The target is a thioredoxin from Bacteroidales, a member of a family of small proteins that exchange disulfide bonds through a pair of cysteines. The site of interest lies beside that pair and is formed by loops and the adjoining parts of helices.

Target sequence: MVAADASAPLGKGLVKNGLPVIVDFSAEWCPPCRKLKPIFTELKGVYAGKVDFVTVNVDSMPELSQDFRVESIPALIYLNAEGEEIYRSVGFQTGEQIKSDISKYFSK

The binder is a nanobody of 122 residues, numbered sequentially along its chain rather than by an antibody scheme.

Starting sequence: QVQLQESGGGSVQAGGSLTLSCAASGYSISRYAMGWFRQAPGKENEGVAAISHLYGYTTYADSVKGRFTISRDNAKDTVYLRMNSLKPEDTAIYYCASSRFLSLTDEYYKYWGQGTQVTVSS

Predicted complex (target, then binder):
């Protein structure tokens, strides 16, 4: 984790390529998280170079889930290229739902 | 050592009310989602109600919406389930449980109480 400027958006350290990011807060024991994993992997390929996809394991990085105020998992946090949260969804989402949200929130 | 202990179970006539309590010891519940689950003989464990720690969001099984209310008193490390308009179908052993995340899915819950019996007669 790169040390962030105290004034920087919470998600600044998760933006590595100047691209918007979708962050998946997940755990291995979480059944809907496991269902989401292949969808996330496919979309990572589909959006290569346009949207970065990052999975955060809430057991390995409990403080990050606390900082983002994640109260249920899976949670998808949509970060713009500056690391600011612009949208989130909670619970299982289909690939079609995620593609729709990308178009809606990352179209600019 | 984390422990959860349910109380308040018993027998009641259909249409009656009961309030269950779950006292936690060995930790503070202020940082945990809390849930109530139930298991009737020969049936799978069912999530009944849960409450988050940060914003107090609640969620309920469809079968109990409008009749049951979950609440928490963090100062007493206690969570409650107020059960109104009880039906024979509500007869079960009721379990209190603790999780980092809000859910009605038992796999989310790490710490479990011993259970308290609720019996609703027609």
């Amino acid at each position: 984790m790169v040390a962030a400027d105290a004034s920087a958006p919470l998600g600044k350290g998760l933006v590595k390529n100047g691209l918007p990011v979708i962050v998946d807060f997940s755990a291995e024991w979480c059944p809907p998280c496991r269902k989401l994993k292949p969808i996330f992997t496919e979309l990572k390929g589909v959006y290569a170079g346009k949207v970065d996809f990052v999975t955060v394991n809430v057991d390995s990085m409990p403080e990050l889930s606390q900082d983002f105020r994640v109260e249920s998992i899976p949670a998808l946090i949509y970060l713009n290229a500056e690391g600011e949260e612009i949208y989130r969804s909670v619970g299982f989402q289909t690939g079609e739902q995620i593609k729709s949200d990308i178009s809606k929130y990352f179209s600019k | 050592q984390v422990q959860l202990q349910e109380s308040g179970g018993g027998s009641v006539q259909a249409g009656g009310s009961l309030t269950l309590s779950c006292a936690a010891s060995g930790y503070s519940i202020s940082r945990y989602a809390m849930g109530w689950f139930r298991q009737a003989p020969g049936k799978e464990n069912e999530g009944v109600a849960a409450i988050s720690h940060l914003y107090g969001y609640t969620t309920y099984a469809d079968s109990v919406k409008g009749r049951f209310t979950i609440s928490r008193d963090n100062a007493k490390d206690t969570v409650y389930l107020r059960m109104n308009s009880l039906k024979p179908e509500d007869t079960a052993i009721y379990y209190c449980a603790s999780s980092r995340f809000l859910s009605l899915t038992d796999e989310y819950y790490k710490y479990w109480g011993q259970g308290t019996q609720v019996t609703v007669s027609s």

On the target, W29, C30, V58, D59 and the stretch from R69 to P74 lie in loops, while P31, P32, P62 and S65 lie in helices. The site mixes nonpolar groups, such as W29, V58 and I73, with the acidic D59 and E71 and the basic R69.

All structures and binding effects here are computed, and only experiments could confirm them. Each mutant is made from the best design so far, the incumbent, and compared with it. Mutations always refer to the binder.

## Mutant 1: L102Y and E107F

Two CDR3 residues, a leucine and a glutamate, become aromatic. The starting design has no reliable placement on the target, so neither has known partners. The mutant ranks worse. Its placement is also uncertain, and the two effects cannot be separated.

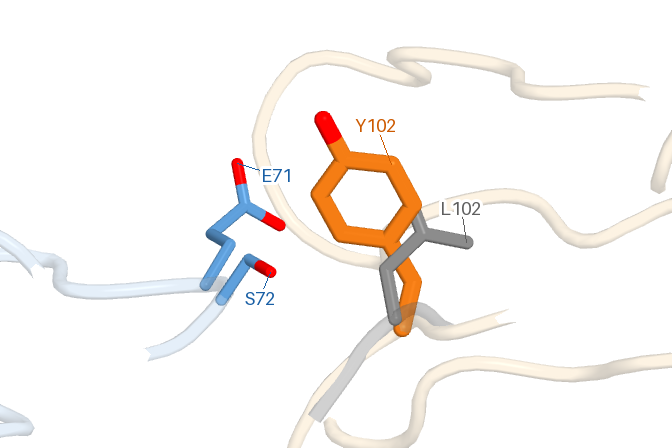
L102Y near target E71 and S72, with the old side chain gray, the new one orange and target residues blue, as in all close-ups. Only one of the repeated predictions is pictured each time, with dashes for its possible hydrogen bonds; the description keeps to bonds found in a majority of the models.

## Mutant 2: L54D

A CDR2 leucine, whose contacts are likewise unknown, gives way to a short, negatively charged side chain. Predicted affinity falls. The position may prefer a nonpolar residue, but with no dependable model of the complex this is a guess.

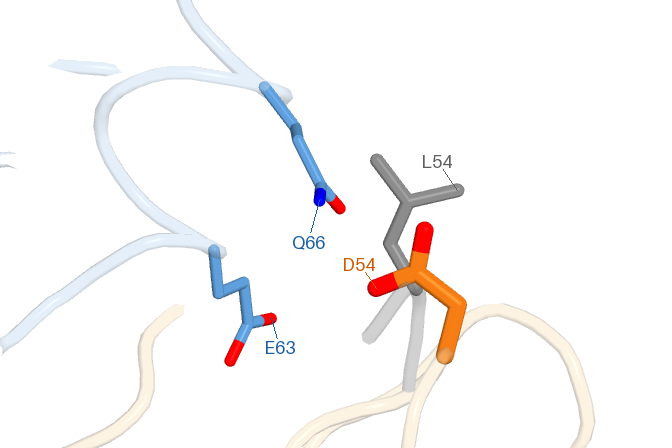
L54D near target E63 and Q66, with the old binder overlaid on the new pose.

## Mutant 3: Y55N

Next door in CDR2, a tyrosine with no established contacts becomes a small amide. The result is inferior by the score. The binding mode remains unresolved, so we cannot say what the ring was contributing.

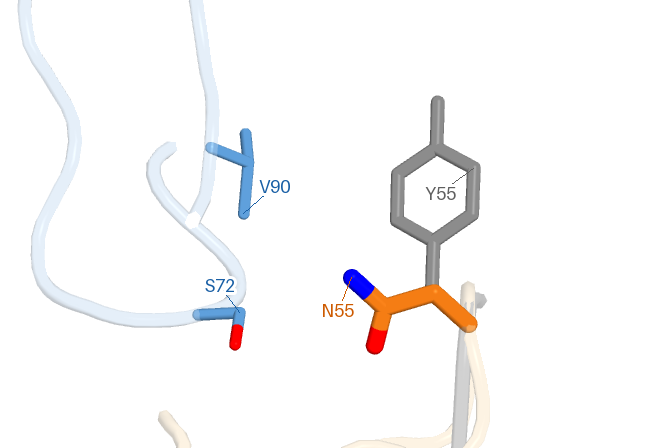
Y55N near target S72 and V90, with the old binder overlaid on the new pose.

## Mutant 4: S99I

This mutation puts a bulky, branched side chain in place of a serine early in CDR3, again without known partners. The mutant is predicted to bind more weakly. No credible complex emerges to explain why.

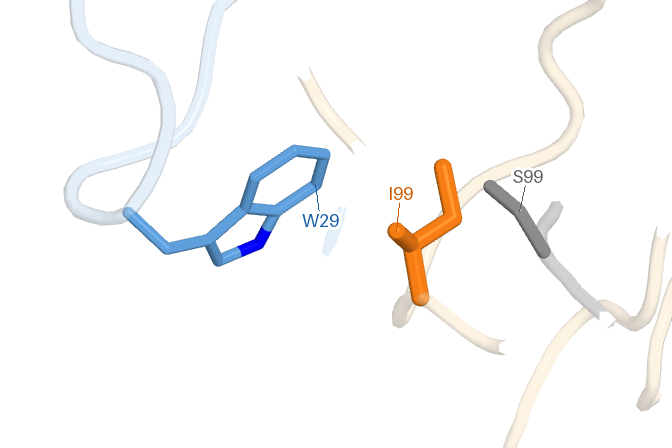
S99I shown with target W29.

## Mutant 5: R100L

CDR3 arginine 100, not yet assigned any contacts, becomes leucine and gives up its charge and hydrogen-bond donors. This ranks worse. Either loss could matter, but the placement is too uncertain to tell.

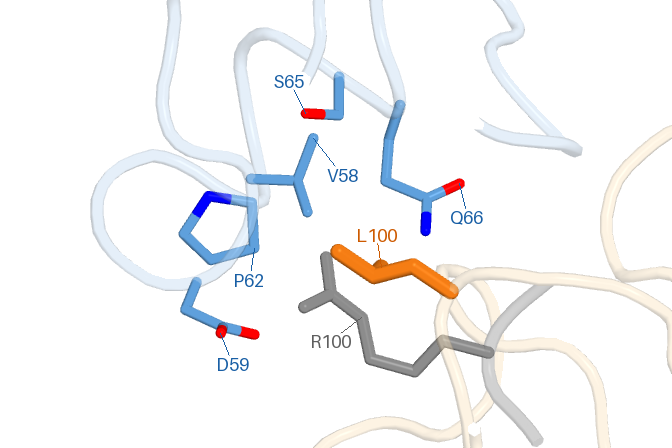
R100L with target V58, D59, P62, S65 and Q66.

## Mutant 6: S52P and R100Y

The same arginine becomes tyrosine, while a CDR2 serine becomes proline, which restricts the backbone. Neither old residue has a defined partner. Predicted affinity drops, and the still unresolved complex gives no basis for dividing the blame.

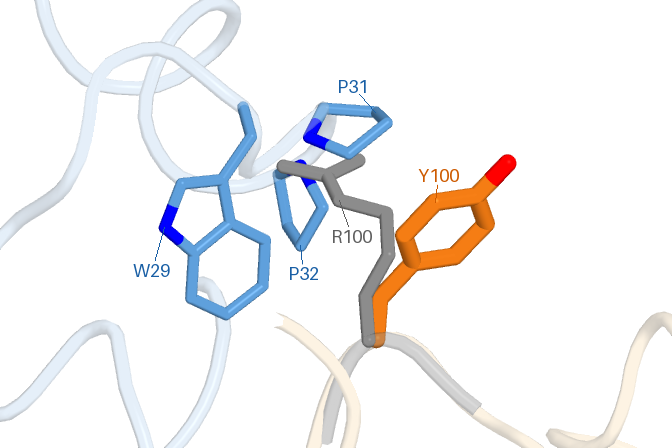
R100Y near target W29, P31 and P32, with the old binder overlaid on the new pose.

## Mutant 7: Y108R

Late in CDR3, a tyrosine of unknown contacts is exchanged for a flexible, positive side chain. By the score, the mutant is inferior. There are no trustworthy contacts to interpret, and the starting design remains the incumbent.

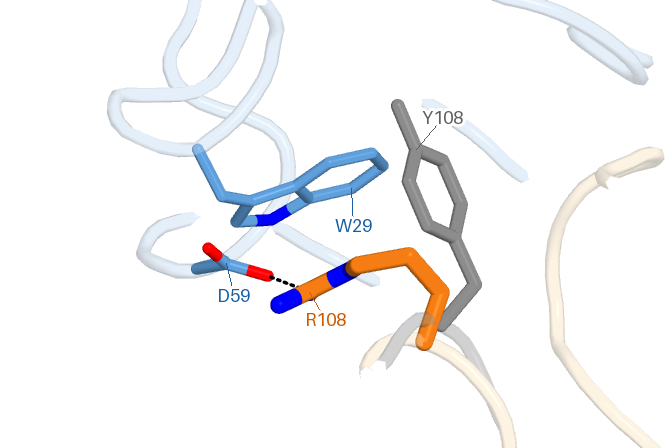
Y108R near target W29 and D59, with the old binder overlaid on the new pose.

## Mutant 8: Y57S and D106S

A CDR2 tyrosine and a CDR3 aspartate, neither with known contacts, both become serine. The mutant is predicted to bind more tightly and becomes the incumbent, carrying both mutations forward.

Now the model settles on a binding mode. Binder S57 forms a hydrogen bond with target E71, while binder S106 makes no consistent contact. A small hydroxyl may fit beside the glutamate better than a tyrosine does, and removing an aspartate may ease the approach to a site with acidic residues. Since the mutations arrive together, neither can take the credit alone.

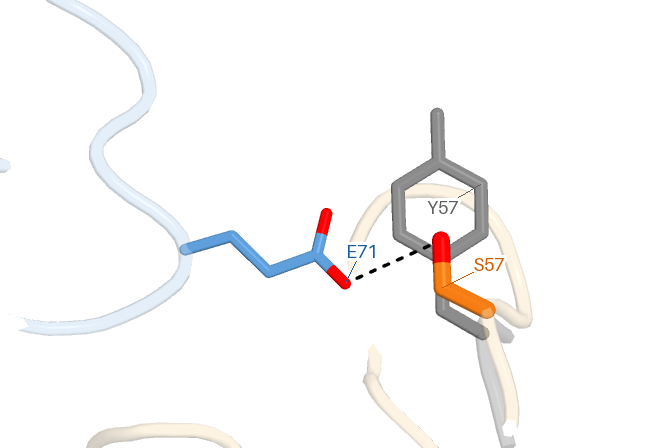
Y57S beside target E71.

## Mutant 9: Y108W

In the incumbent, Y108 rests against target W29 and P32 and forms a hydrogen bond with the backbone of target I73. Tryptophan keeps the position aromatic but enlarges the ring system. Predicted affinity falls steeply.

The nanobody no longer docks reliably. Tryptophan may be too wide, and it lacks tyrosine's hydroxyl. With arginine also unfavorable earlier, the position seems to need tyrosine's particular shape and polar tip.

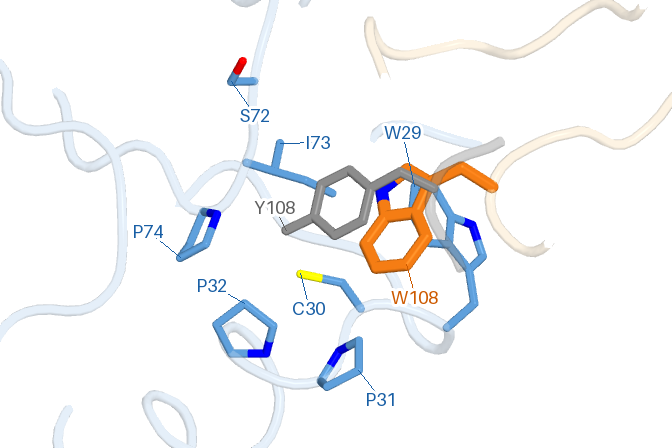
Y108W among target W29, C30, P31, P32, S72, I73 and P74.

## Mutant 10: S99G

Binder S99 has no lasting contact with the target, and glycine removes its side chain entirely. This mutant ranks better and takes over as the incumbent.

G99 has no lasting contact either, so contacts do not explain the gain. Glycine may let CDR3 adopt a more suitable backbone shape or relieve crowding, which would agree with the earlier setback for bulky isoleucine here.

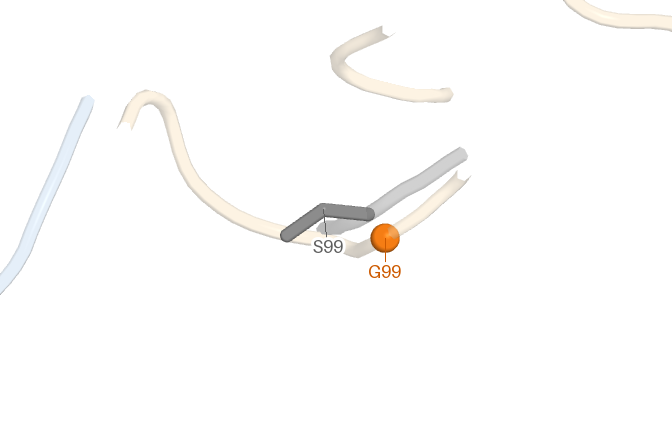
S99G, with no target residue close enough to be drawn.

## Mutant 11: S52K and F101I

Binder S52 lies against target E71 and forms a hydrogen bond with it. F101, in CDR3, nestles among target W29, V58, S72 and I73. The first becomes lysine and the second isoleucine. The mutant is predicted to bind far more weakly.

The defined binding mode disappears. Lysine complements glutamate in charge but may be too long for a spot that serine fills, and isoleucine cannot reproduce a flat ring. Either or both could be responsible.

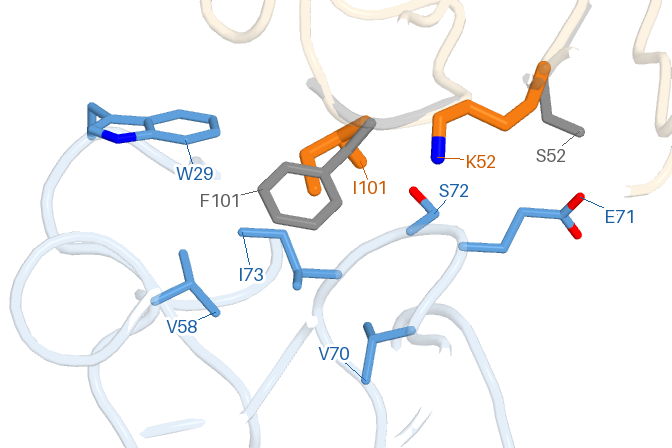
F101I and S52K with target W29, V58 and V70 to I73, the mutant overlaid on the incumbent's pose.

## Mutant 12: L54I

Binder L54 leans on target R69 and E71. Isoleucine is the same size, but branches closer to the backbone. The mutant is superior by the score, and I54 is carried forward.

It keeps both contacts and adds a hydrogen bond from its own backbone to target R69. The earlier branch point may steady CDR2 against this loop. Charged residues such as arginine and glutamate have nonpolar stems, which could explain why isoleucine and leucine both fare better here than aspartate.

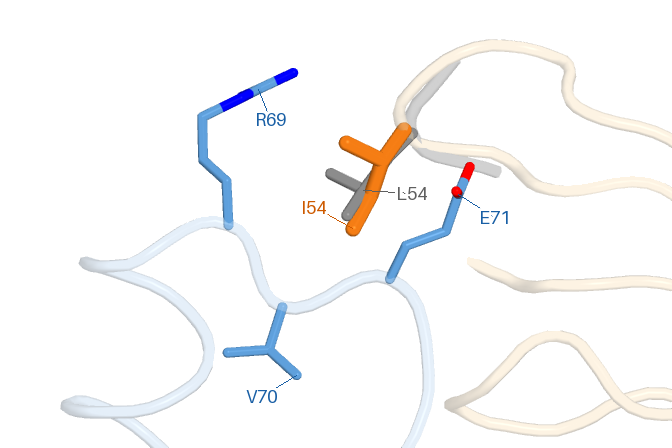
L54I beside target R69, V70 and E71.

## Mutant 13: R100S

Binder R100 forms a salt bridge with target D59 and hydrogen bonds with target S65 and the backbone of target V58. Serine is polar too, but short and neutral. Predicted affinity drops sharply.

The complex loses its defined arrangement. Serine presumably cannot reach these partners or balance the aspartate's charge, so polarity alone seems insufficient.

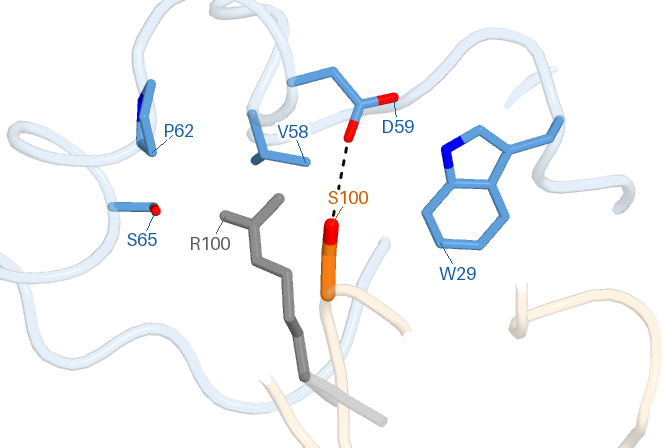
R100S with target W29, V58, D59, P62 and S65.

## Mutant 14: Y55G and G56E

Binder Y55 lies against target E71, which binder G56 only grazes. The tyrosine becomes glycine and the glycine becomes glutamate. The pair ranks far worse.

G55 makes no consistent contact, and E56 sits close to target E71, negative beside negative. Elsewhere, binder I54 loses both its hydrogen bond and its packing with target R69, and binder S52 no longer packs against target E71, although binder F101 now does. The missing ring and charge repulsion could each have unsettled CDR2.

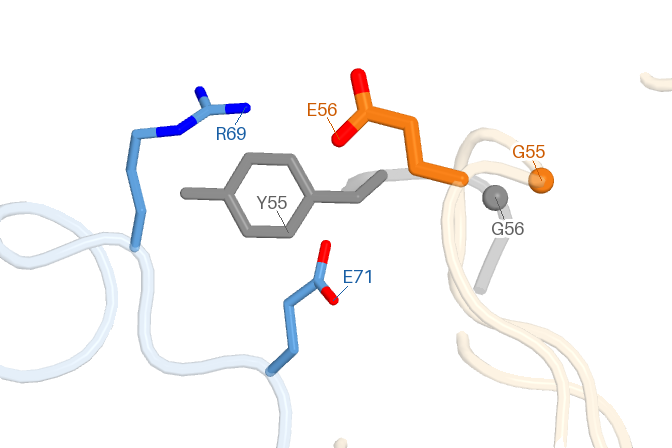
G56E and Y55G near target R69 and E71.

## Mutant 15: I54L and F101L

Binder I54, which touches target R69 and E71 and bonds to R69 through its backbone, returns to leucine. F101, seated among target W29, V58, S72 and I73, also becomes leucine. The mutant is far inferior by the score.

No reliable docking remains. This sequence differs from mutant 10, which does dock, only by F101L, so the lost placement points to that mutation. Leucine is hydrophobic but probably cannot cover the patch as an aromatic ring does.

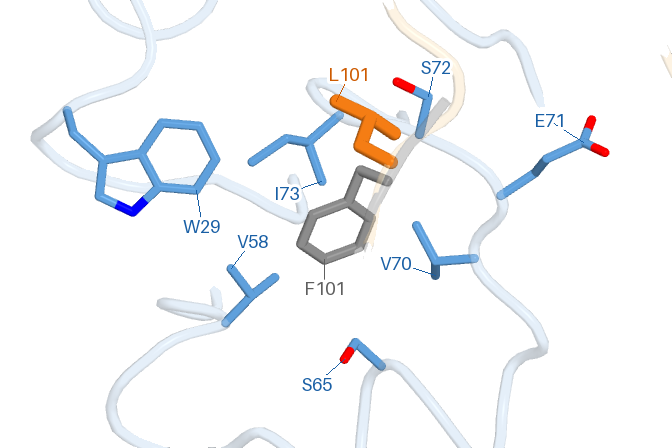
F101L with target W29, V58, S65 and V70 to I73, the mutant overlaid on the incumbent's pose.

## Mutant 16: S52H and L102K

Binder S52, a hydrogen-bond partner of target E71, becomes histidine. L102 becomes lysine; the leucine rests against target E71, and its backbone forms hydrogen bonds with that residue's backbone and with target S72. Binding is predicted to be much weaker.

The model cannot place this mutant with confidence. Histidine may crowd the serine's position, or lysine may disturb the close backbone pairing. As with S52K, offering the glutamate a positive partner does not rescue the double mutant.

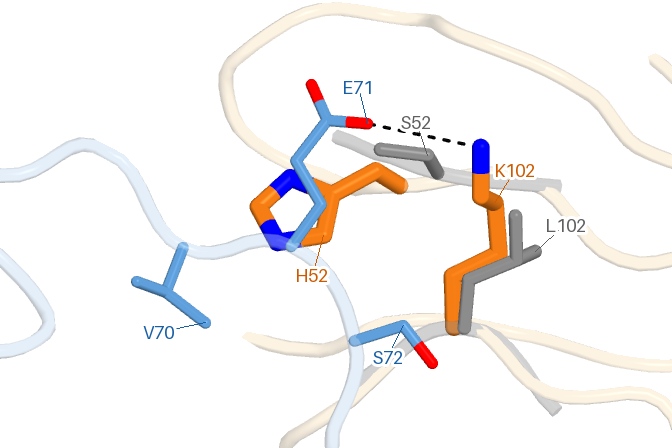
L102K and S52H with target V70, E71 and S72.

## Mutant 17: F101L and L102M

Binder F101, on the patch around target W29 and I73, becomes leucine. Its neighbor L102, aligned with target E71 and S72, becomes methionine. Both stay hydrophobic. Predicted affinity falls a long way.

The placement is again uncertain. F101L is already implicated and may be enough to explain this, so we learn little about methionine.

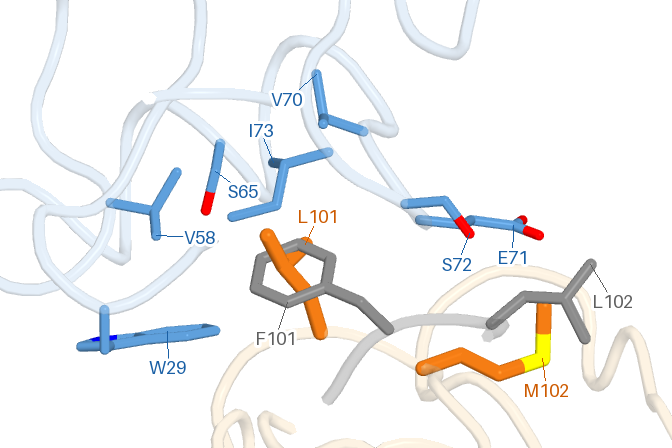
F101L and L102M with target W29, V58, S65 and V70 to I73.

## Mutant 18: G56H

Binder G56, in only glancing contact with target E71, acquires a histidine side chain. The ranking is essentially unchanged, and the incumbent stays.

H56 finds no regular partner, suggesting that there is room here but little to gain. The backbone hydrogen bond from binder I54 to target R69 disappears without evident cost, a caution against attributing the benefit of L54I to that bond alone.

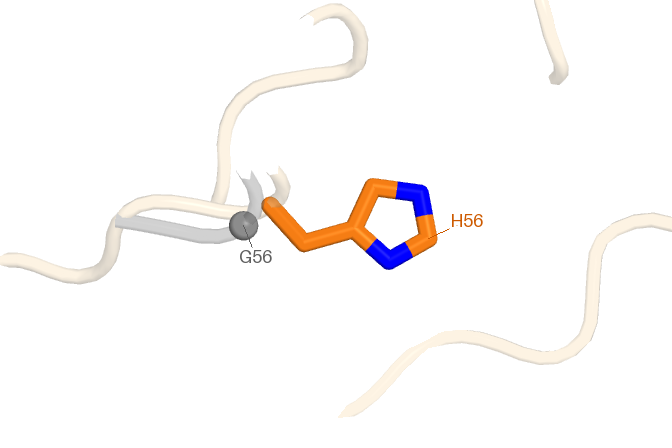
G56H, with no target residue near enough to be drawn.

## Mutant 19: R100I

Binder R100, linked to target V58, D59 and S65, becomes a branched hydrocarbon. The mutant ranks much worse.

It has no dependable binding mode. Isoleucine's side chain can form neither the salt bridge nor the hydrogen bonds. Leucine, serine and isoleucine have each lost to arginine as single mutations, suggesting a need for both reach and positive charge.

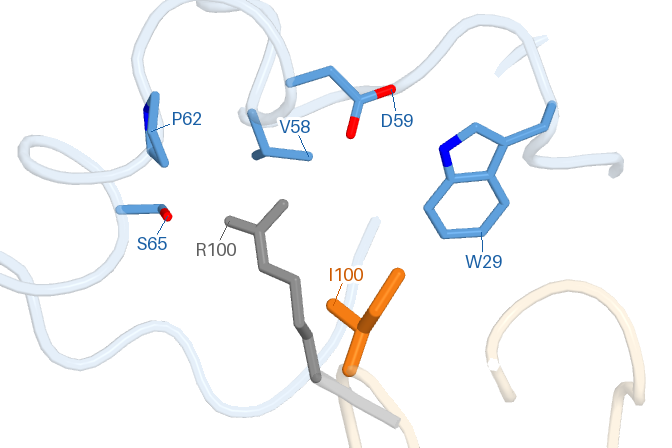
R100I with target W29, V58, D59, P62 and S65, the mutant overlaid on the incumbent's pose.

## What the predictions favor

The best design overall is mutant 12, which carries L54I, Y57S, S99G and D106S. It ranks far better than the start, though its predicted interface is only moderately confident.

Final sequence: QVQLQESGGGSVQAGGSLTLSCAASGYSISRYAMGWFRQAPGKENEGVAAISHIYGSTTYADSVKGRFTISRDNAKDTVYLRMNSLKPEDTAIYYCASGRFLSLTSEYYKYWGQGTQVTVSS

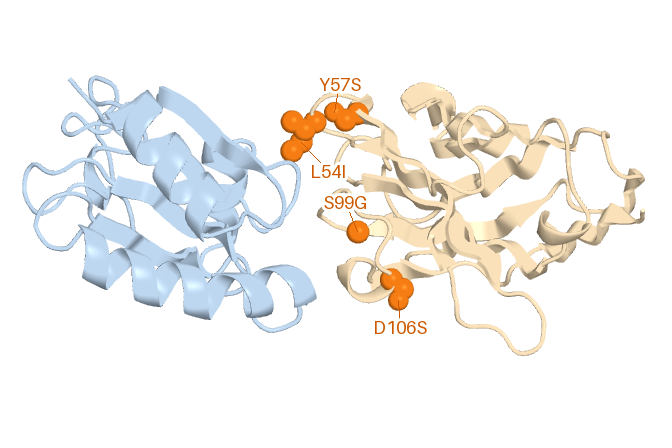
The final complex, with the target pale blue, the binder pale orange and the side chains that differ from the start as orange spheres.

In CDR3, the predictions favor arginine at 100 to engage target D59, S65 and the V58 backbone, and phenylalanine at 101 to cover target W29, V58, S72 and I73. Leucine at 102 lies along target E71 and S72, held by backbone hydrogen bonds. Tyrosine at 108 contacts target W29 and I73 and bonds to the I73 backbone. Away from direct contact, glycine is preferred at 99, and serine at 106 is supported only together with serine at 57.

In CDR2, the modelled interface centers on target E71. Small hydroxyl side chains at binder positions 52 and 57 form hydrogen bonds with it, tyrosine at 55 lies against it, and isoleucine at 54 spans it and target R69.

The predictions argue against replacing binder R100 or Y108, trading the ring of F101 for an aliphatic side chain, or adding bulk at 99. Larger residues at 52 and an acid at 56, next to target E71, also look risky, though both appear only in double mutants.